Side-chain choices in a nanobody against a Clostridioides difficile Rha family transcriptional regulator

The target, an Rha family transcriptional regulator or possibly one domain of it: MKDLKIVKVNNKLTTDSRDIALMVEKEHKILLRDIRNYINQMEEANKNMSTDLYPSDYFIENTYLDDYKREKPCYAITKIGCDFIANKMTGIKGTAFTGIYTKKI

The starting binder, a nanobody: EVQLVESGGGLVQAGGSLRLFCAASGFTVGVSVMAWLRQAPGKRREWVALIKVSGETRYAKSVKDRFTISRDNAKNTVSLQMNSLKPEDTAIYFCAKVAIANWKEPASWGQGTQVTVSS

Modelled complex:
């Protein structure tokens, strides 16, 4: 069962990147790399296209403890962060993700 | 480009204190999860302390109640106050930006600062 747990971080409703990765059937490591690329592209756009994008509005950096009690990176992903990820997806996985998060956030 | 520069290391007697500093550029500390890690000779790198975007802090058991991580958003810096130092705290200490997916990339790590605790 794919479910999105909603957690408040910095007064914004968010869902954990691990939950999104599970829902879209992507390894969490790969989703983190994708998000880092989106952040780099936002920063590149700010520099080269004079946009005013703030990646932390979409993807709030966070951590979790893995099964070995080690701190590992993740993101607390906001509503517009979910919108951003959904717009990069197609097909059944993108439709399902979009349908679920829009009901919860 | 992301750059992290550690400073404040040195030689100190057991029971003493040191304060480490990490100057960050190319990104904003206040919207990042920042950490201190350390590597002793012949050992794997281990995390020491981190500070989340919210300001929440976490510490390894071995340093809890002795070390304090903090940040100064105006100066874009992170600090590690190390009290009651022990010889086993001897290591190279690294500042890191945690959200980078590969902790081994140079942009996610500083060059490190040596801390040596004599008995």
């Amino acid at each position: 069962m794919k479910d999105l747990k909603i957690v408040k971080v910095n007064n914004k409703l968010t869902t954990d990147s691990r939950d999104i990765a599970l829902m879209v059937e992507k390894e969490h490591k790969i989703l983190l790399r994708d998000i880092r690329n989106y952040i780099n592209q936002m920063e590149e756009a700010n520099k080269n296209m004079s946009t005013d994008l703030y990646p932390s509005d979409y993807f709030i950096e966070n951590t979790y403890l893995d099964d070995y009690k080690r701190e590992k990176p993740c993101y607390a992903i906001t509503k517009i962060g979910c919108d951003f990820i959904a717009n990069k997806m197609t097909g059944i996985k993108g439709t399902a993700f979009t349908g679920i998060y829009t009901k919860k956030i | 480009e992301v750059q992290l520069v550690e400073s404040g290391g040195g030689l100190v007697q057991a029971g003493g204190s040191l304060r480490l500093f990490c100057a960050a550029s190319g990104f904003t500390v206040g919207v990042s999860v920042m950490a201190w890690l350390r590597q002793a000779p012949g050992k794997r790198r281990e995390w020491v302390a981190l500070i989340k975007v919210s300001g929440e802090t976490r510490y390894a058991k071995s340093v809890k109640d002795r070390f304090t991580i903090s940040r100064d958003n105006a100066k874009n810096t992170v600090s590690l106050q190390m009290n009651s130092l022990k010889p086993e705290d001897t290591a190279i200490y690294f500042c890191a930006k945690v959200a980078i997916a590969n902790w081994k990339e140079p942009a996610s790590w500083g060059q490190g600062t040596q801390v040596t605790v004599s008995s």

The site consists mostly of strands, with target residues Ile60 to Leu65 and Glu71 to Ala76 at its heart. At the start, the binder's Val33 in CDR1 and Val53 in CDR2 rest on the first stretch, while its Arg58 and Lys97 form salt bridges with target Glu71 and Glu61, respectively. Numbering is sequential along each chain and follows no antibody scheme.

All structures and binding outcomes here are computed predictions, not laboratory measurements. Each step makes one mutation in the parent, meaning the best design so far.

Step 1. Does the K52N variant gain or lose affinity for the target?

Prediction: It gains affinity. In CDR2, Lys52 only grazes target Asn62 and Thr63. The shorter Asn52 settles against Asn62 and hydrogen bonds to the backbone of Thr63, suggesting that a compact amide suits this strand. The whole pose also shifts. Binder Val31 leaves target Ser56 for Asn10 and Ile60, binder Val53 reaches target Val9, and binder Val33 loses its packing and backbone hydrogen bond with target Glu61. The gain may owe something to this rearrangement. K52N is carried forward.

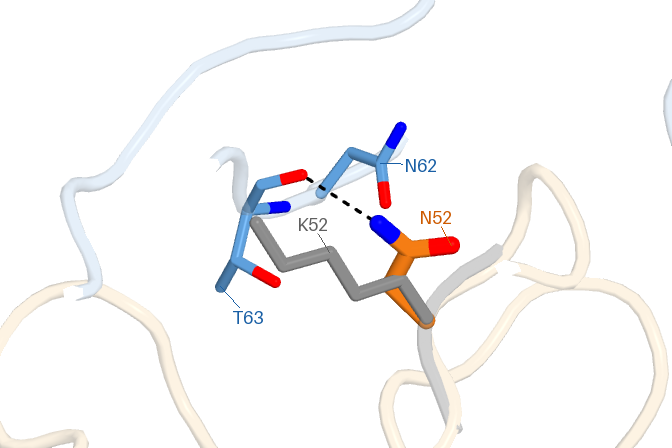
K52N beside target Asn62 and Thr63, with the old binder laid onto the new pose, the old side chain in gray, the new one in orange and target residues in blue. Only one of the repeated predictions is pictured each time, with dashes for its possible hydrogen bonds; the text follows the consensus of the predictions, so the two can differ.

Step 2. Is there any binding benefit from W103L?

Prediction: Yes, a large predicted benefit. Trp103 in CDR3 lies against target Glu71 alone, whereas Leu103 contacts Thr63, Glu71, Lys72 and Pro73. The smaller, branched side chain probably fits among the nonpolar portions of these residues in a way the broad, rigid ring cannot. W103L joins the parent.

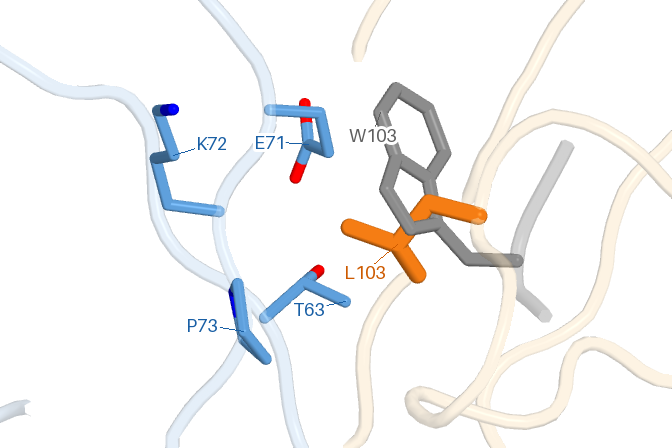
W103L with target Thr63, Glu71, Lys72 and Pro73.

Step 3. How does binding shift, if at all, with V53H?

Prediction: It shifts sharply downward. The parent's Val53 nestles against target Val9, Ile60 and Asn62 and makes a backbone hydrogen bond to Asn62. The histidine variant cannot be placed reliably on the target, so its contacts are unknown. A larger, polar ring is plausibly a poor match for this largely hydrophobic spot. Val53 stays.

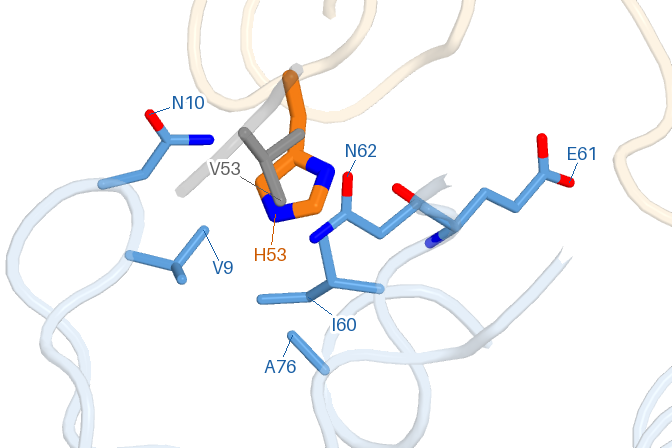
V53H among target residues including Val9, Ile60 and Asn62.

Step 4. Is N52Q a favourable change for binding the target?

Prediction: No, it is strongly unfavourable. Glutamine keeps the amide of Asn52 and adds just one methylene, yet no dependable binding pose emerges. The hydrogen bond to the backbone of target Thr63 may require the amide at the reach that asparagine provides. The parent keeps Asn52.

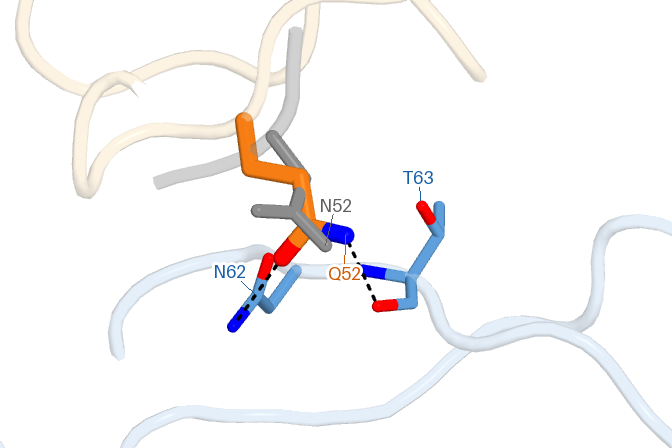
N52Q with target Asn62 and Thr63.

Step 5. Where does the V33A variant land relative to the parent?

Prediction: Below it. Val33 in CDR1 presses against target Asn62 and Thr63, while Ala33 only brushes Thr63. Removing two methyl groups likely leaves this part of the interface underfilled. The mutation is dropped.

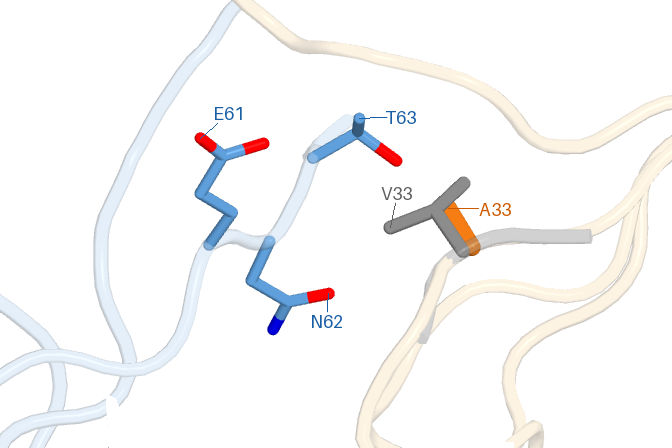
V33A with target Glu61, Asn62 and Thr63.

Step 6. Following A99S, how does the binder compare with the parent?

Prediction: It binds comparably. Alanine and serine at this CDR3 position both make only glancing contact with target Glu61, and the added hydroxyl appears to find no useful partner. Ala99 is retained.

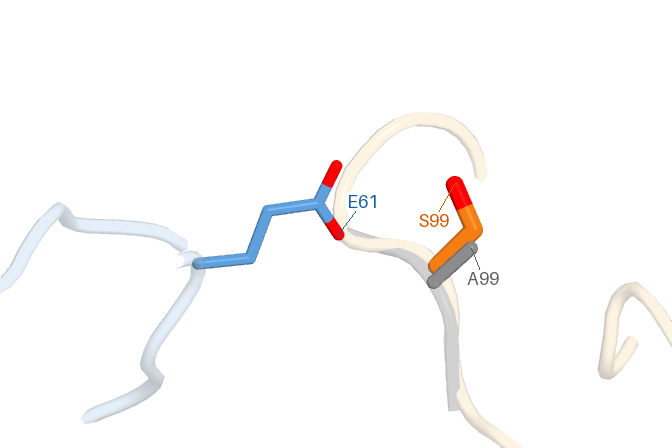
A99S beside target Glu61.

Step 7. Does the S54Y variant gain or lose affinity?

Prediction: It gains affinity. Ser54 in CDR2 hydrogen bonds to target Asn62. Tyr54 gives up that bond but extends across target Val7, Val9, Asp16 and Ala76, and hydrogen bonds to Asp16. Tyrosine seems well matched to this patch, offering a ring for the small hydrophobic residues and a hydroxyl for the carboxylate. Binder Ile100 also picks up contact with target Asn62. S54Y is carried forward alongside K52N and W103L.

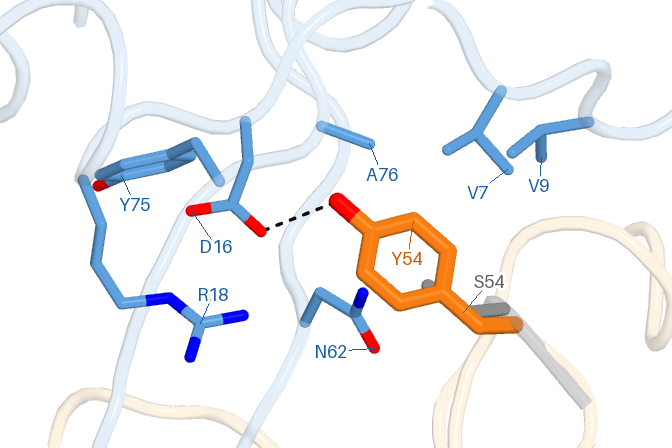
S54Y among target residues including Val7, Val9, Asp16, Asn62 and Ala76.

Step 8. Does N52Y bring any binding benefit?

Prediction: None, it is a predicted liability. Tyr52 lies against target Thr63 and Glu71 and hydrogen bonds to Glu71, but it lacks asparagine's contact with Asn62 and its bond to the Thr63 backbone. Neighbours lose packing too: binder Val33 with target Thr63, and binder Leu50 and Arg58 with target Glu71. The new contacts apparently do not repay these losses. Since glutamine is smaller than tyrosine and causes a steeper drop from its own parent, size alone cannot explain this position. Asn52 stays.

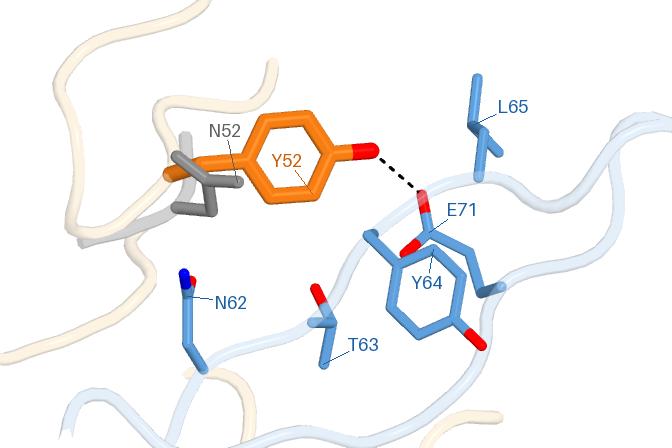
N52Y with target Asn62, Thr63, Tyr64, Leu65 and Glu71.

Step 9. Which way, if either, does R58F move binding?

Prediction: It moves downward. Arg58 in CDR2 rests on target Leu65 and Glu71 and forms a salt bridge with the latter. Phe58 contacts target Tyr64 and Leu65 but has no charge to offer Glu71, which also loses its contact with binder Leu50. The charge pair is probably worth more here than aromatic packing. The parent keeps Arg58.

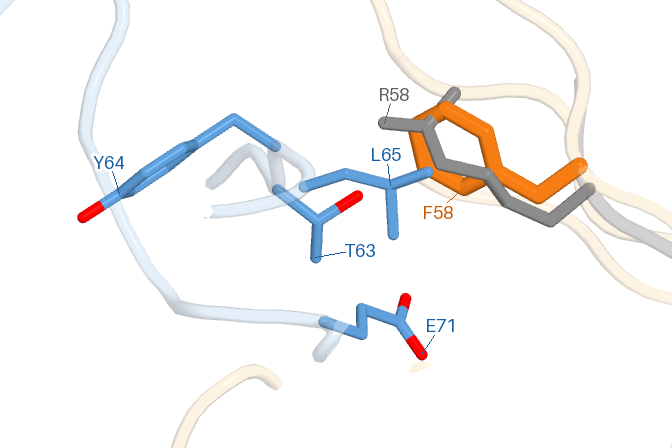
R58F with target Thr63, Tyr64, Leu65 and Glu71.

Step 10. Would L103G be a favourable change for binding?

Prediction: No, it is unfavourable. In the current parent, Leu103 sits against target Thr63, Glu71 and Lys72, whereas glycine makes no lasting contact with the target. Lost packing is the likely cost, and glycine may also loosen CDR3. Together with the tryptophan result, this points to a preference for intermediate size. Leu103 is retained.

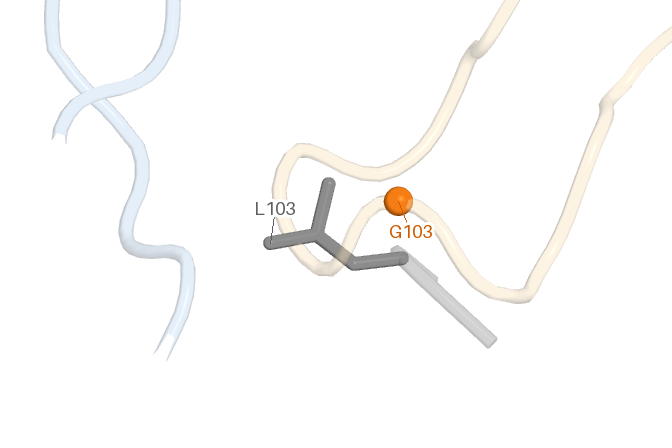
L103G in close-up, with the old binder laid onto the new pose.

Step 11. Where does I100L place the binder relative to the parent?

Prediction: On par. Either residue at this CDR3 position makes a backbone hydrogen bond to target Glu61 and lies against Glu61, Pro73 and Tyr75, though leucine lacks the contact with Asn62. Nearby, binder Leu103 trades target Thr63 and Glu71 for Pro73. The shared backbone bond and similar hydrophobic bulk may explain the tolerance. Ile100 stays.

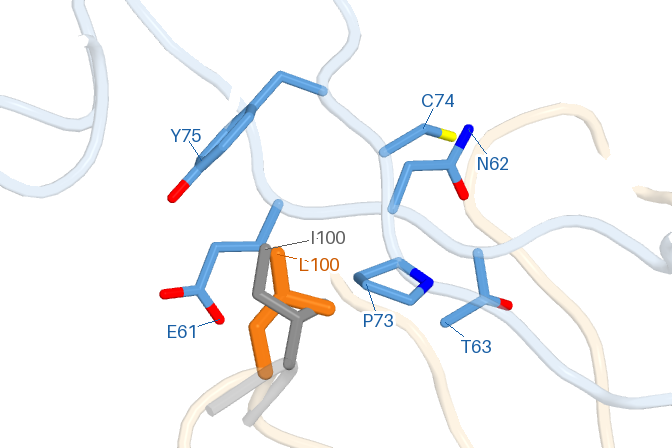
I100L among target residues including Glu61, Asn62, Pro73 and Tyr75.

Step 12. After G30S, how does binding compare with the parent's?

Prediction: It is comparable. Gly30 in CDR1 skims target Val9 and Asn10, and Ser30 adds a hydrogen bond to Asn10, a loop residue. Such a bond may bring little if it merely replaces bonds to water. The mutation is not carried forward.

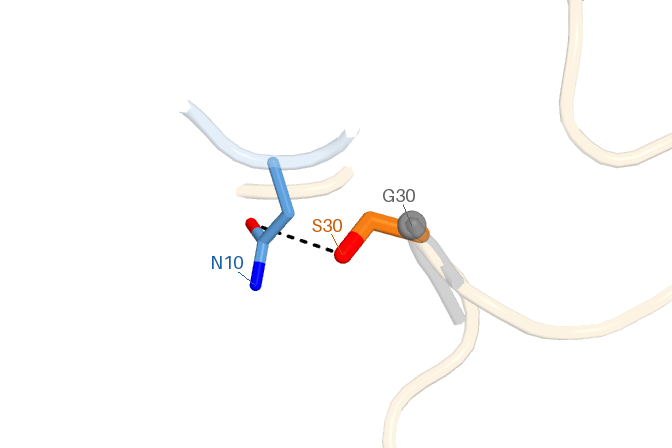
G30S beside target Asn10.

Step 13. Is affinity gained or lost with G30Y?

Prediction: Neither, predicted affinity is about the same. Despite its size, Tyr30 has only the same faint contact with target Val9 and Asn10 as glycine. This suggests a position at the rim of the interface, with room to spare. Gly30 remains.

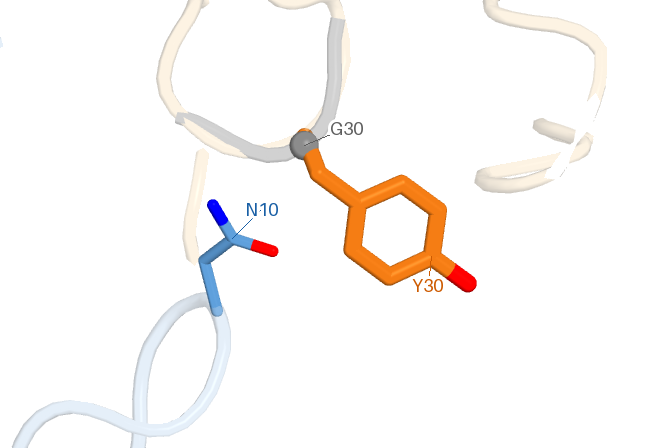
G30Y beside target Asn10.

Step 14. Is any binding benefit expected from L103I?

Prediction: No benefit and no harm. Ile103 preserves leucine's contacts with target Thr63, Glu71 and Lys72 and adds Pro73. Either branching pattern seems able to fill this space. The parent keeps Leu103.

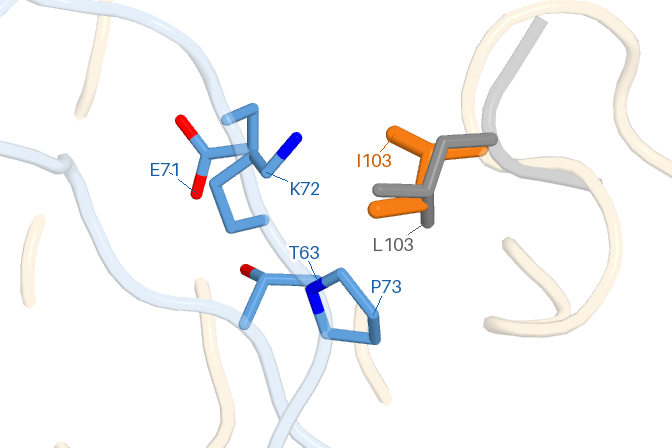
L103I with target Thr63, Glu71, Lys72 and Pro73.

Step 15. How does binding shift, if at all, with V31I?

Prediction: It does not shift appreciably. Valine and isoleucine at this CDR1 position both rest on target Asn10 and Ile60, and the extra carbon reaches no new partner. Val31 is retained.

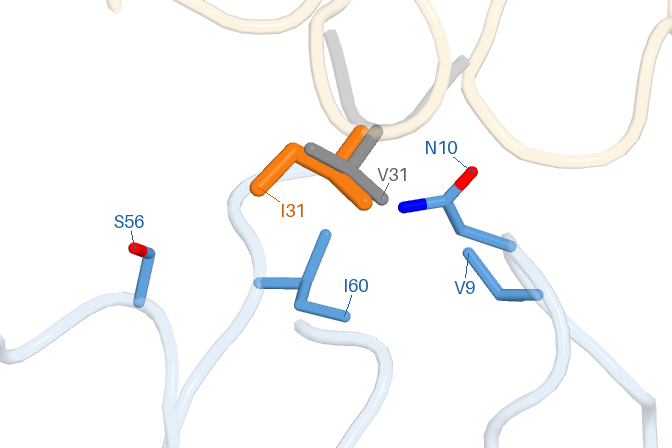
V31I with target Val9, Asn10, Ser56 and Ile60.

Step 16. Is L50V favourable for binding the target?

Prediction: It is neutral, neither favourable nor harmful. Leu50 in CDR2 leans on target Glu71, which the shorter valine hardly reaches. Binder Ile100 also loses contact with target Asn62. Neither contact appears to contribute much. Leu50 stays.

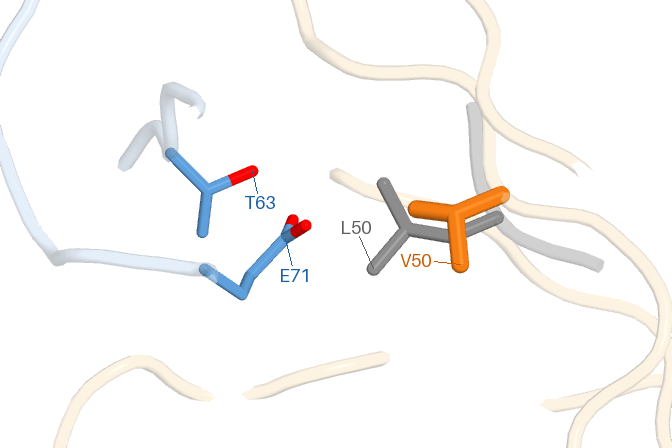
L50V with target Thr63 and Glu71.

Step 17. Where does A99S land now that the parent carries Tyr54?

Prediction: On par again. Residue 99 of the binder still only grazes target Glu61, and the contact between binder Ile100 and target Asn62 disappears at no evident cost. The parent is unchanged.

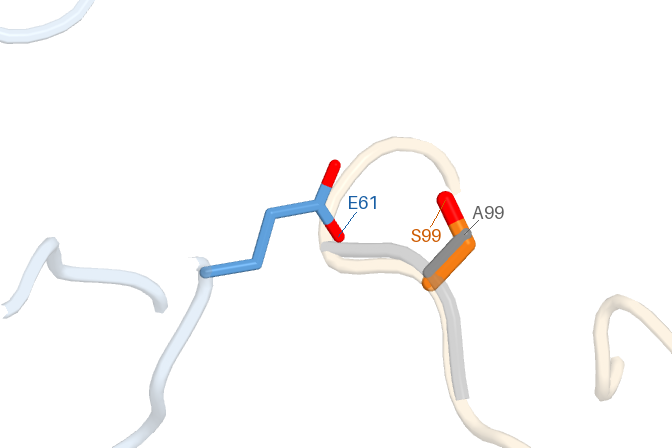
A99S in close-up with target Glu61.

The best design overall combines K52N, S54Y and W103L. It is predicted to bind far better than the starting nanobody, and its interface is modelled with confidence.

Its sequence: EVQLVESGGGLVQAGGSLRLFCAASGFTVGVSVMAWLRQAPGKRREWVALINVYGETRYAKSVKDRFTISRDNAKNTVSLQMNSLKPEDTAIYFCAKVAIANLKEPASWGQGTQVTVSS

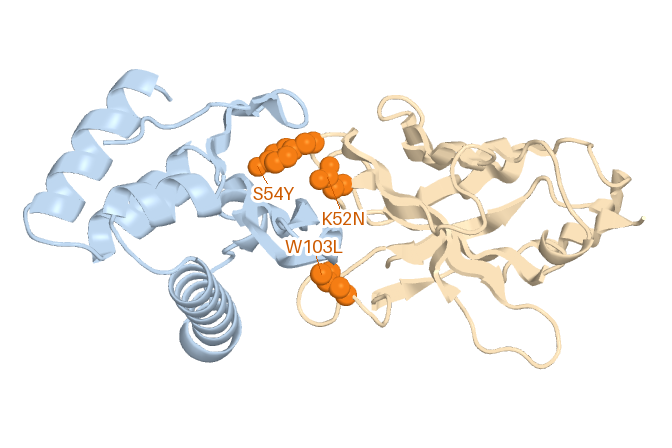
The whole final complex, with the target in pale blue, the binder in pale orange and the side chains that differ from the start as orange spheres.

The predictions favour a binder that fits closely along the target strand from Ile60 to Thr63, with CDR2 carrying much of the interface. They favour asparagine at binder position 52 to bond with the target backbone, a small hydrophobic valine at 53, and tyrosine at 54 to cover the patch around target Val7 and Val9 while bonding to Asp16. Arginine at 58 supplies a positive partner for target Glu71.

In the other loops, the predictions favour valine at 33 and a medium, branched hydrophobic side chain at 103. Leucine and isoleucine serve about equally there and at 100, which also holds target Glu61 through a backbone hydrogen bond. Binder positions 30, 31, 50 and 99 tolerate the substitutions tried without clear gain.

The choices to avoid, on these predictions, are lysine, glutamine or tyrosine at 52, histidine at 53, alanine at 33, phenylalanine at 58, and tryptophan or glycine at 103. Added bulk or an extra hydrogen bond appears to help only where it fits the local surface and preserves the important contacts around it.